Our target is the STAS/SEC14 domain-containing protein from a BD1-7 clade bacterium.

Its sequence is: MIRLLPESHDDILMVQASHKLTATDYKETFEPALQSRINEYGHIDLMFSFTDDFDGFELGAMWEDAKFGLSHRHNFHKIALVGLPNSMRWLTKAGTSMLDFEVKNFEIGQEKEAESWLTVH

The minibinder we start from is: SPYAEAYTEALSRMSNASSNAEKIAIGMEYIAYLLAADDEVVDQLEEIGDDDSEEARERRRALERADDEIIEYLAGLILIMFEIASQ

In silico complex, binder last:
């Protein structure tokens, strides 16, 4: 499940994933919100939050996310990951070393710190 | 295609690797190659721009096919590496 957060504004998209993130969630909710901001501003900053009951990605969602992220890799500037499971944190190091955007991990409860970091140039 | 050959080679080398760390290092090597190849394809698409000649349209279609192919191989490698890292 994915929810667009009302704190989203301008080129900053804020979302929260809970339970399982499905291919339908990605294609019908997340991807359109990303594409709309990229189309309007030419770039996007992202806060991706995970609830403590987050149970992972459906394989189809991972496939679509990889393709979209790769196709638009030059449009992202900053990605804040709030509450990313420890088993997945190696992704931030790999992404930072290979791609042009910045990725930073925050803990659950640090959403204000994450938002402040996204707004710093 | 050279992209398919690179992908097949990456899978072969990863299957022969003795550790997950080595498999990931191999995958990273081929991801870097394919990212550079896709950057070149995207640059050529930008050079064509709005040129509407038949030659430009045919070249654009060929470059878009190459871009789609490279992106799919990149996504495939990333998911394989994610699977390995999750073990």
């Amino acid at each position: 499940m994915i929810r667009l957060l009302p704190e989203s504004h301008d080129d900053i998209l804020m979302v929260q994933a809970s339970h399982k993130l499905t291919a339908t969630d990605y294609k019908e909710t997340f991807e359109p919100a990303l594409q709309s901001r990229i189309n309007e501003y030419g770039h996007i900053d992202l806060m991706f939050s995970f609830t403590d009951d987050f149970d992972g990605f459906e394989l189809g969602a991972m496939w679509e996310d990889a393709k979209f992220g790769l196709s638009h890799r030059h449009n992202f500037h900053k990605i804040a990951l709030v509450g990313l499971p420890n088993s997945m944190r190696w992704l931030t190091k790999a992404g930072t070393s290979m791609l042009d955007f910045e990725v930073k991990n925050f803990e659950i409860g640090q959403e204000k710190e994450a938002e402040s970091w996204l707004t710093v140039h | 295609s050279p992209y398919a050959e690179a992908y097949t080679e990456a899978l072969s080398r990863m299957s022969n690797a003795s550790s997950n760390a080595e498999k990931i290092a191999i995958g990273m090597e081929y991801i870097a190659y394919l990212l550079a190849a896709d950057d070149e394809v995207v640059d050529q698409l930008e050079e064509i721009g709005d040129d509407d000649s038949e030659e430009a349209r045919e070249r654009r279609r060929a470059l878009e096919r190459a871009d789609d192919e490279i992106i799919e191989y990149l996504a495939g490698l990333i998911l394989i590496m994610f699977e390995i890292a999750s073990q």

Every structure and binding effect that follows is a computed prediction, and none is a measurement.

## Variant 1: positions 38, 71 and 79

We change the binder's aspartate 38 to glutamate, isoleucine 71 to methionine and leucine 79 to histidine, and predicted binding drops sharply. Originally, these residues meet the target through a salt bridge to Arg73, packing against Lys67 and Leu70, and packing against Met62 and Trp63, respectively. The variant cannot be placed reliably on the target, and we cannot single out a cause. The starting design remains our reference, the design to beat.

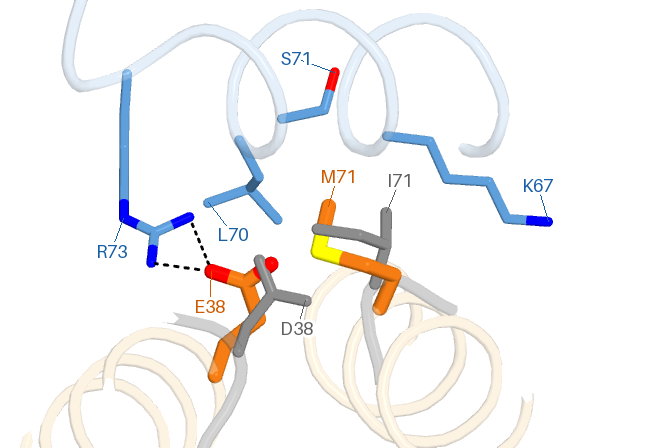
Isoleucine 71 to methionine and aspartate 38 to glutamate, with old side chains gray, new ones orange, and target Lys67, Leu70, Ser71 and Arg73 blue. In every panel, a dashed line is a polar contact in that particular model; the text goes by what most predictions agree on, which may be fewer bonds.

## Variant 2: positions 31, 71 and 75

The variant with isoleucine 31 to alanine, isoleucine 71 to methionine and alanine 75 to glycine is predicted to bind far worse. In the reference, binder Ile31 and Ala75 rest against target Met98 and Trp63, respectively. Trimming both removes nonpolar surface, and glycine tends to loosen a helix. Either could contribute, as could the methionine, but no dependable complex emerges to inspect.

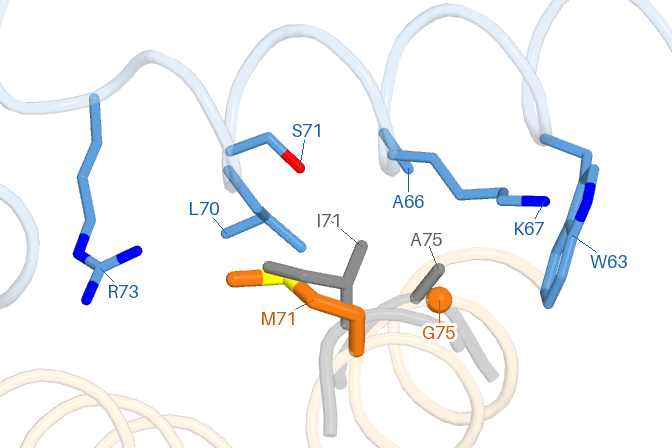
Isoleucine 71 to methionine and alanine 75 to glycine, near target Trp63, Lys67 and Leu70.

## Variant 3: position 82

Switch phenylalanine 82 to tyrosine and we get a stronger predicted binder. The phenylalanine, on the binder's third helix, lies among target Met62, Met88, Trp90 and Leu91. Tyrosine keeps both methionines and trades the other two for target Phe57, a loop residue, packing against it and hydrogen bonding to its backbone. Binder Ile78 also picks up target Ala66, while binder Leu79 and Glu83 reach target Leu59.

An aromatic ring with a polar tip plausibly suits a greasy patch bordered by exposed backbone, though the neighbors' repacking may share in the benefit. This becomes the reference.

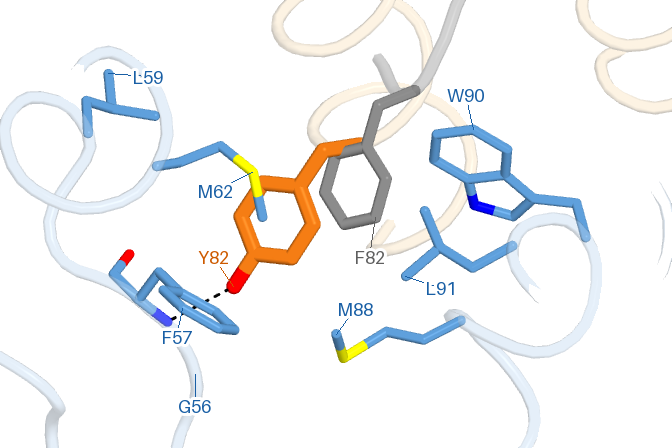
Phenylalanine 82 to tyrosine, among target Phe57, Met62, Met88 and Trp90.

## Variant 4: position 81

Notice that methionine 81 to alanine weakens predicted affinity. The methionine leans on target Trp90, which alanine hardly reaches. Binder Tyr82 picks up that tryptophan, but binder Met28, Ile78 and Leu79 lose target Ala94, Ala66 and Leu59, respectively. A bulky side chain here seems to help seat the wider interface, and we keep methionine.

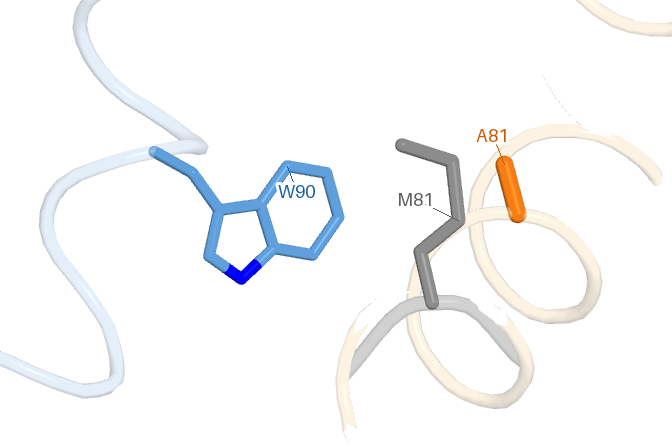
Methionine 81 to alanine, beside target Trp90.

## Variant 5: positions 79, 82 and 85

Applied together, leucine 79 to alanine, tyrosine 82 to glutamate and alanine 85 to glutamate are predicted to be very detrimental to binding. Between them, binder Leu79 and Tyr82 cover target Phe57, Leu59, Met62 and Met88, while binder Ala85 only grazes the surface. The variant's placement is uncertain, but less bulk and two new charges are probably a poor match for so hydrophobic a patch.

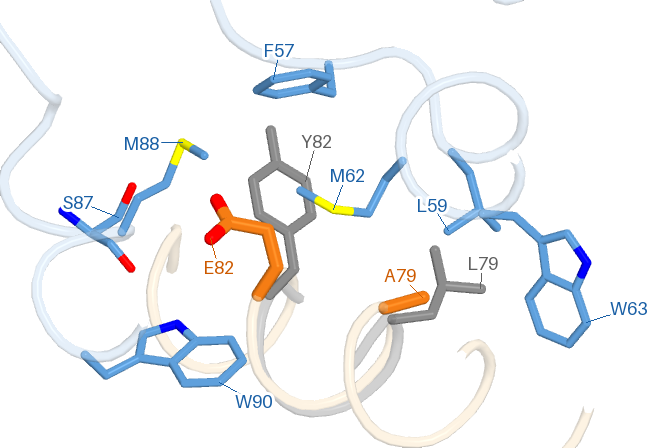
Tyrosine 82 to glutamate and leucine 79 to alanine, facing target Phe57, Leu59, Met62 and Met88.

## Variant 6: position 72

When we change glutamate 72 to serine, the modelled complex is much weaker. Glutamate lies along target Trp63, whereas serine scarcely meets it, and binder Glu83 loses target Leu59 as well. Charged residues can provide packing too, and serine may simply be too small. Removing a negative charge near target Lys67 could add to the cost.

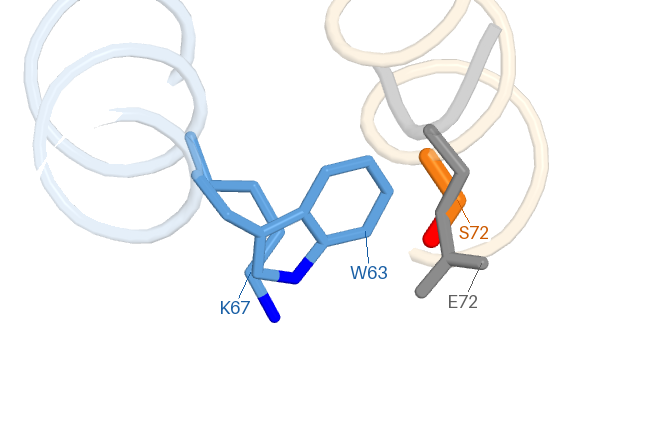
Glutamate 72 to serine, with target Trp63 and Lys67.

## Variant 7: positions 35, 71 and 82

Here leucine 35 to glycine, isoleucine 71 to arginine and tyrosine 82 to glutamate greatly lower predicted binding. Leu35, on the binder's second helix, normally nestles against target Arg73, Met98 and Leu99. Its side chain disappears while two packing residues on the third helix become charged. No trustworthy bound arrangement results, perhaps because several parts of the interface are disturbed at once.

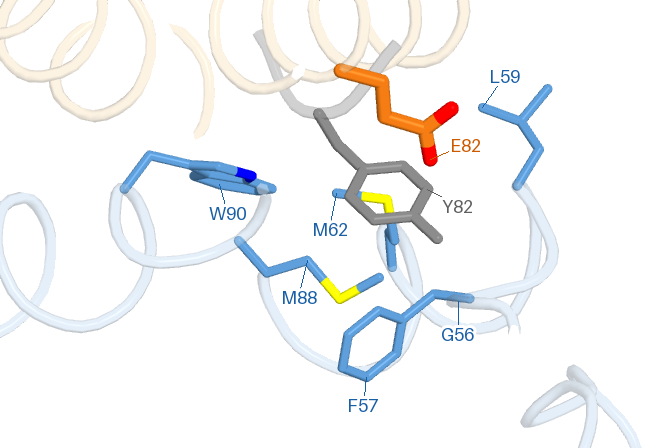
Tyrosine 82 to glutamate, near target Phe57, Met62 and Met88.

## Variant 8: positions 38, 39 and 83

The variant carrying aspartate 38 to glutamate, aspartate 39 to serine and glutamate 83 to lysine is expected to bind much worse. Both aspartates form salt bridges with target Arg73. Afterward, binder Glu38 keeps its bridge, binder Ser39 offers a hydrogen bond instead, and binder Lys83 touches target Leu59 as the glutamate did. The shift toward positive charge may matter, but these modest contact changes do not explain so large a loss.

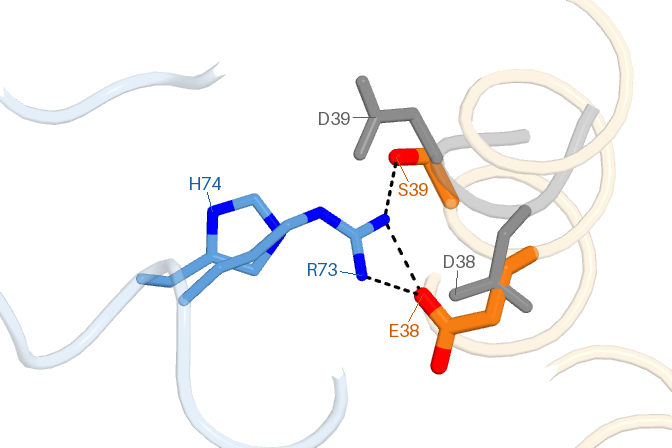
Aspartate 39 to serine and aspartate 38 to glutamate, opposite target Arg73 and His74.

## Variant 9: positions 78, 79 and 81

Change isoleucine 78 to valine, leucine 79 to glutamate and methionine 81 to phenylalanine, and predicted binding ends up far weaker. Valine retains target Ala66 but loses target Leu70, and glutamate gives up the leucine's packing against target Leu59 and Met62. Phenylalanine extends from target Trp90 to Leu91, and binder Ala75, Ile84 and Ala85 gain contacts too. Those additions apparently cannot offset the poorer packing at binder positions 78 and 79.

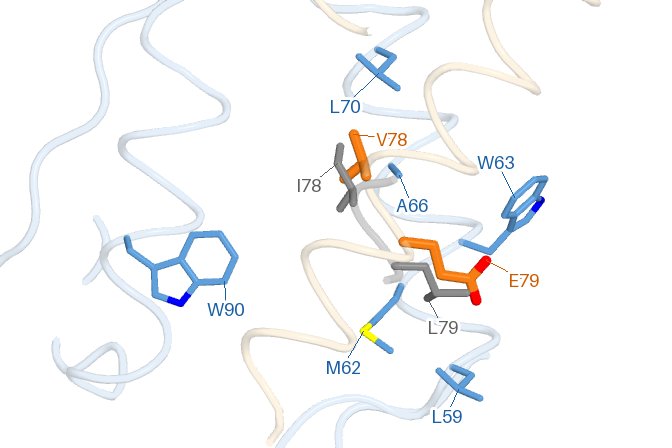
Isoleucine 78 to valine and leucine 79 to glutamate, with target Leu59, Met62, Ala66 and Leu70.

## Variant 10: positions 75, 82 and 85

Taking alanine 75 to leucine, tyrosine 82 to phenylalanine and alanine 85 to lysine severely weakens computed affinity. Binder Ala75 sits close against target Trp63 and Lys67, so leucine may not fit. The binder also loses the hydroxyl at 82 and gains a long, charged side chain near target Trp90. Without a convincing model of the complex, crowding remains a guess.

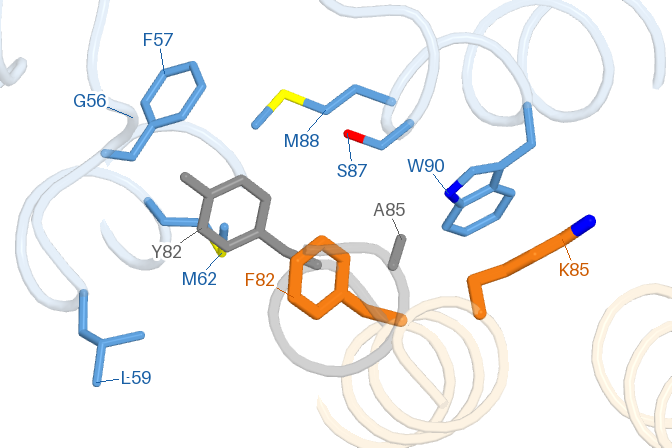
Tyrosine 82 to phenylalanine and alanine 85 to lysine, near target Phe57, Ser87, Met88 and Trp90.

## Variant 11: position 71

On its own, isoleucine 71 to glutamine is predicted to be highly detrimental to binding. Isoleucine packs against target Lys67 and Leu70, and glutamine leaves both for target Ser71. This isolates binder position 71 as a sensitive spot. A branched, nonpolar side chain probably suits the leucine and the lysine's hydrocarbon stem better than an amide does.

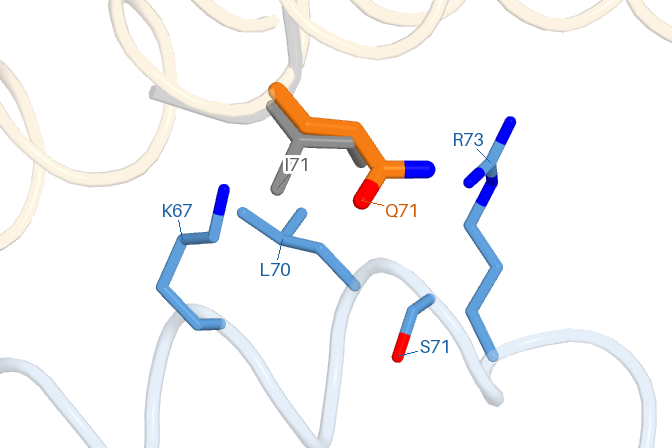
Isoleucine 71 to glutamine, beside target Lys67, Leu70 and Ser71.

## Variant 12: positions 31, 38 and 82

When we introduce isoleucine 31 to leucine, aspartate 38 to asparagine and tyrosine 82 to proline, the predicted complex is far weaker. These substitutions reshape the residue facing target Met98, remove a charge paired with target Arg73, and take away the ring beside target Phe57. We get no clear binding geometry. Proline is a natural suspect because it disrupts helices, but it is not tested alone.

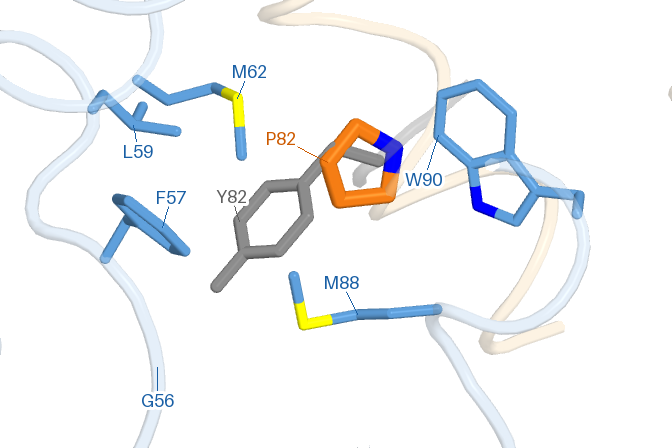
Tyrosine 82 to proline, with the variant laid onto the reference's pose, near target Phe57, Met62 and Met88.

## Variant 13: positions 61, 74 and 82

Here arginine 61 to glutamate, leucine 74 to methionine and tyrosine 82 to phenylalanine keep predicted binding roughly steady. Binder position 61 makes no lasting contact either way, and methionine takes over the leucine's place against target Leu70. Phenylalanine loses the hydrogen bond to target Phe57 and returns to target Trp90 and Leu91. That bond seems dispensable in this combination, though the other substitutions may be compensating. The reference stays, with its tyrosine.

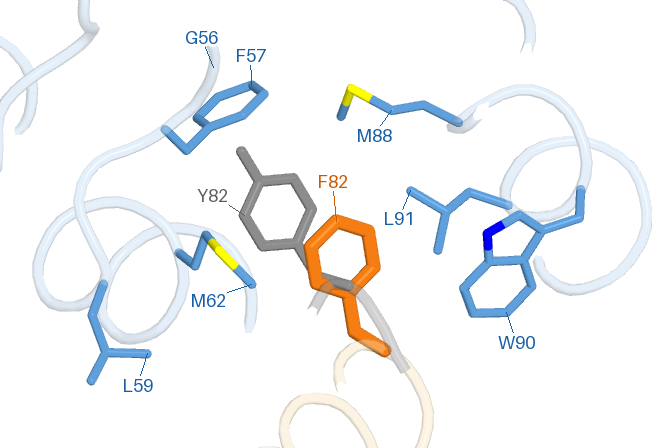
Tyrosine 82 to phenylalanine, among target Phe57, Met62, Trp90 and Leu91.

## Variant 14: positions 28, 71 and 75

The variant with methionine 28 to tryptophan, isoleucine 71 to histidine and alanine 75 to phenylalanine is computed to bind far worse. Binder Met28 lies across target Lys93, Ala94 and Met98, while the other two face the target helix bearing Trp63, Lys67 and Leu70. Rigid rings may be hard to accommodate at these close contacts, although the variant's position is too uncertain to show that.

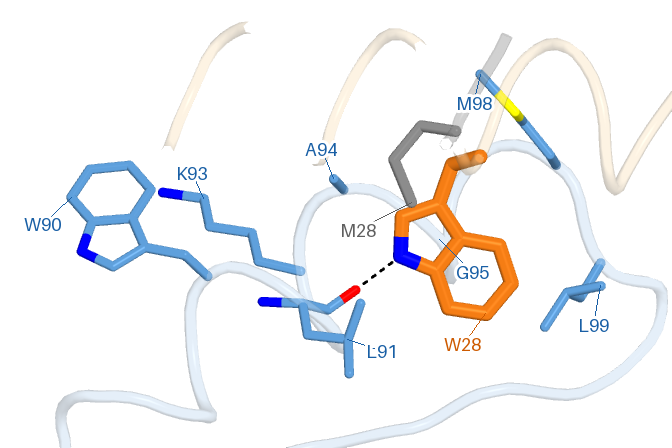
Methionine 28 to tryptophan, facing target Lys93, Ala94 and Met98.

## Variant 15: position 78

Switch isoleucine 78 to glutamine and we have a weaker predicted binder. Isoleucine fits against target Ala66 and Leu70, which glutamine only brushes. Despite some new packing elsewhere, binder Tyr82 loses its hydrogen bond, and binder Met28 and Leu79 lose target Ala94 and Leu59, respectively. A polar group in this nonpolar spot appears to unsettle the surrounding fit.

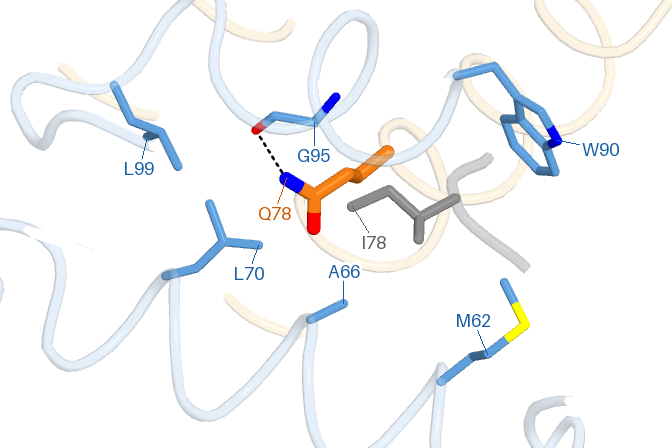
Isoleucine 78 to glutamine, near target Ala66, Leu70 and Gly95.

## Variant 16: positions 72, 85 and 86

Notice that glutamate 72 to aspartate, alanine 85 to serine and serine 86 to glutamine together improve predicted affinity. Aspartate keeps the packing against target Trp63 and adds a salt bridge to target Lys67. Binder positions 85 and 86 previously just skimmed target Ser87, and now both hydrogen bond to it, the serine to its backbone. Any of these polar contacts could be helping, and we carry all three substitutions into the new reference.

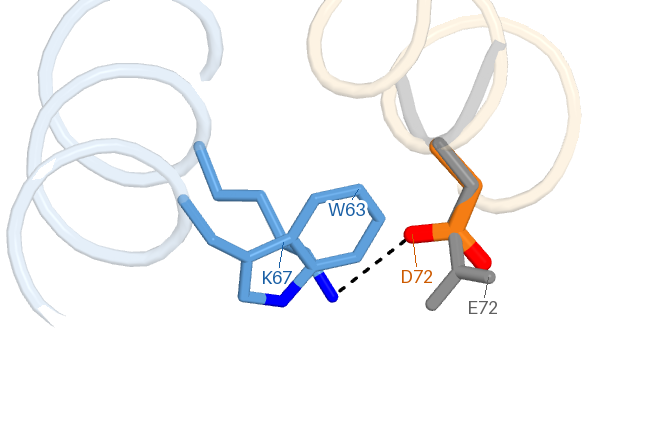
Glutamate 72 to aspartate, with target Trp63 and Lys67.

## Variant 17: positions 28, 39 and 47

Applied to this reference, methionine 28 to leucine, aspartate 39 to asparagine and glutamate 47 to alanine are predicted to be about neutral for binding. Leucine holds on to target Ala94 and Met98 but not Lys93. Asparagine turns the salt bridge with target Arg73 into a hydrogen bond, and binder position 47 has no consistent partner before or after. Similar side chains seem to do a similar job, and the reference is unchanged.

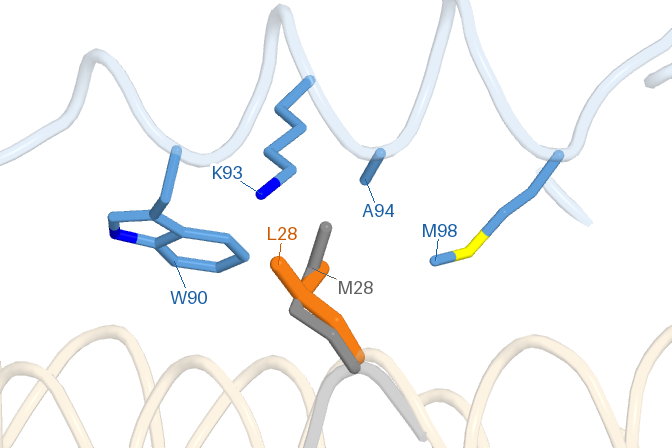
Methionine 28 to leucine, beside target Lys93, Ala94 and Met98.

## Variant 18: position 76

When we change glycine 76 to serine, the modelled complex is about as tight as before. Both residues make only glancing contact with target Trp63. There appears to be room for a small side chain but little for it to do, so glycine stays.

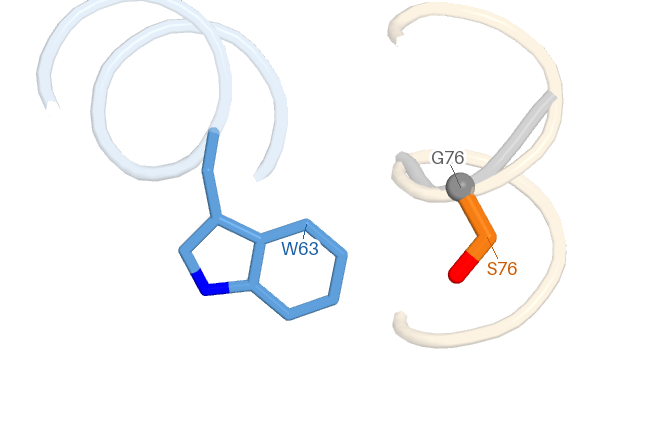
Glycine 76 to serine, near target Trp63.

## Variant 19: positions 39, 66 and 74

Here the binder's aspartate 39 to asparagine, alanine 66 to isoleucine and leucine 74 to methionine raise predicted binding. Asparagine again replaces the salt bridge to target Arg73 with a hydrogen bond, and methionine preserves the contact with target Leu70. Neither residue at binder position 66 engages the target steadily. Binder Ile71 gains target Ser71, while binder Ile78 loses target Leu70.

These contacts do not readily explain the gain. The asparagine and methionine each appeared in a neutral variant, but in different company, so we cannot credit the isoleucine alone. We keep all three.

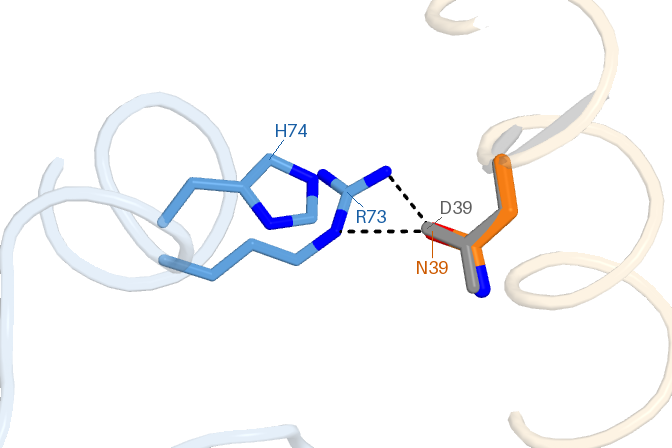
Aspartate 39 to asparagine, opposite target Arg73 and His74.

## The resulting design

That variant is our best overall, predicted to bind far better than the start. It carries tyrosine 82 together with the substitutions from variants 16 and 19.

Its sequence is: SPYAEAYTEALSRMSNASSNAEKIAIGMEYIAYLLAADNEVVDQLEEIGDDDSEEARERRRALERIDDEIIDYMAGLILIMYEISQQ

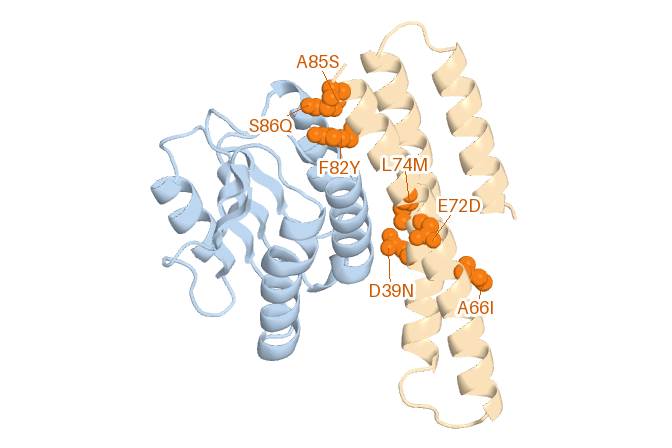
The whole final complex, with the target pale blue, the binder pale orange, and side chains that differ from the start as orange spheres.

So what does this target want? The predictions favor a largely hydrophobic face on the binder's third helix. That means branched nonpolar residues at 71 and 78, facing the target stretch from Ala66 to Ser71, and methionine at 81 against target Trp90. It also means an aromatic ring at 82, preferably tyrosine, which reaches the backbone of target Phe57. Combined substitutions suggest, less directly, keeping the binder's small Ala75 and its Leu79, with leucine or methionine at 74. On the second helix, the favored designs cover target Met98 with methionine or leucine at 28, Ile31 and Leu35.

Around that face, the predictions favor matched polar groups on the binder: an acidic residue at 72 beside target Trp63 and Lys67, Asp38 and either asparagine or aspartate at 39 for target Arg73, and Gln86 for target Ser87. Binder Ser85 ends up resting against target Trp90.

They argue against glutamine at binder positions 71 or 78, serine at 72 and alanine at 81, each of which costs predicted binding on its own. With less certainty about the individual culprit, they also discourage charges at 79 or 82, bulky residues at 75, and swapping helical contact residues for glycine or proline.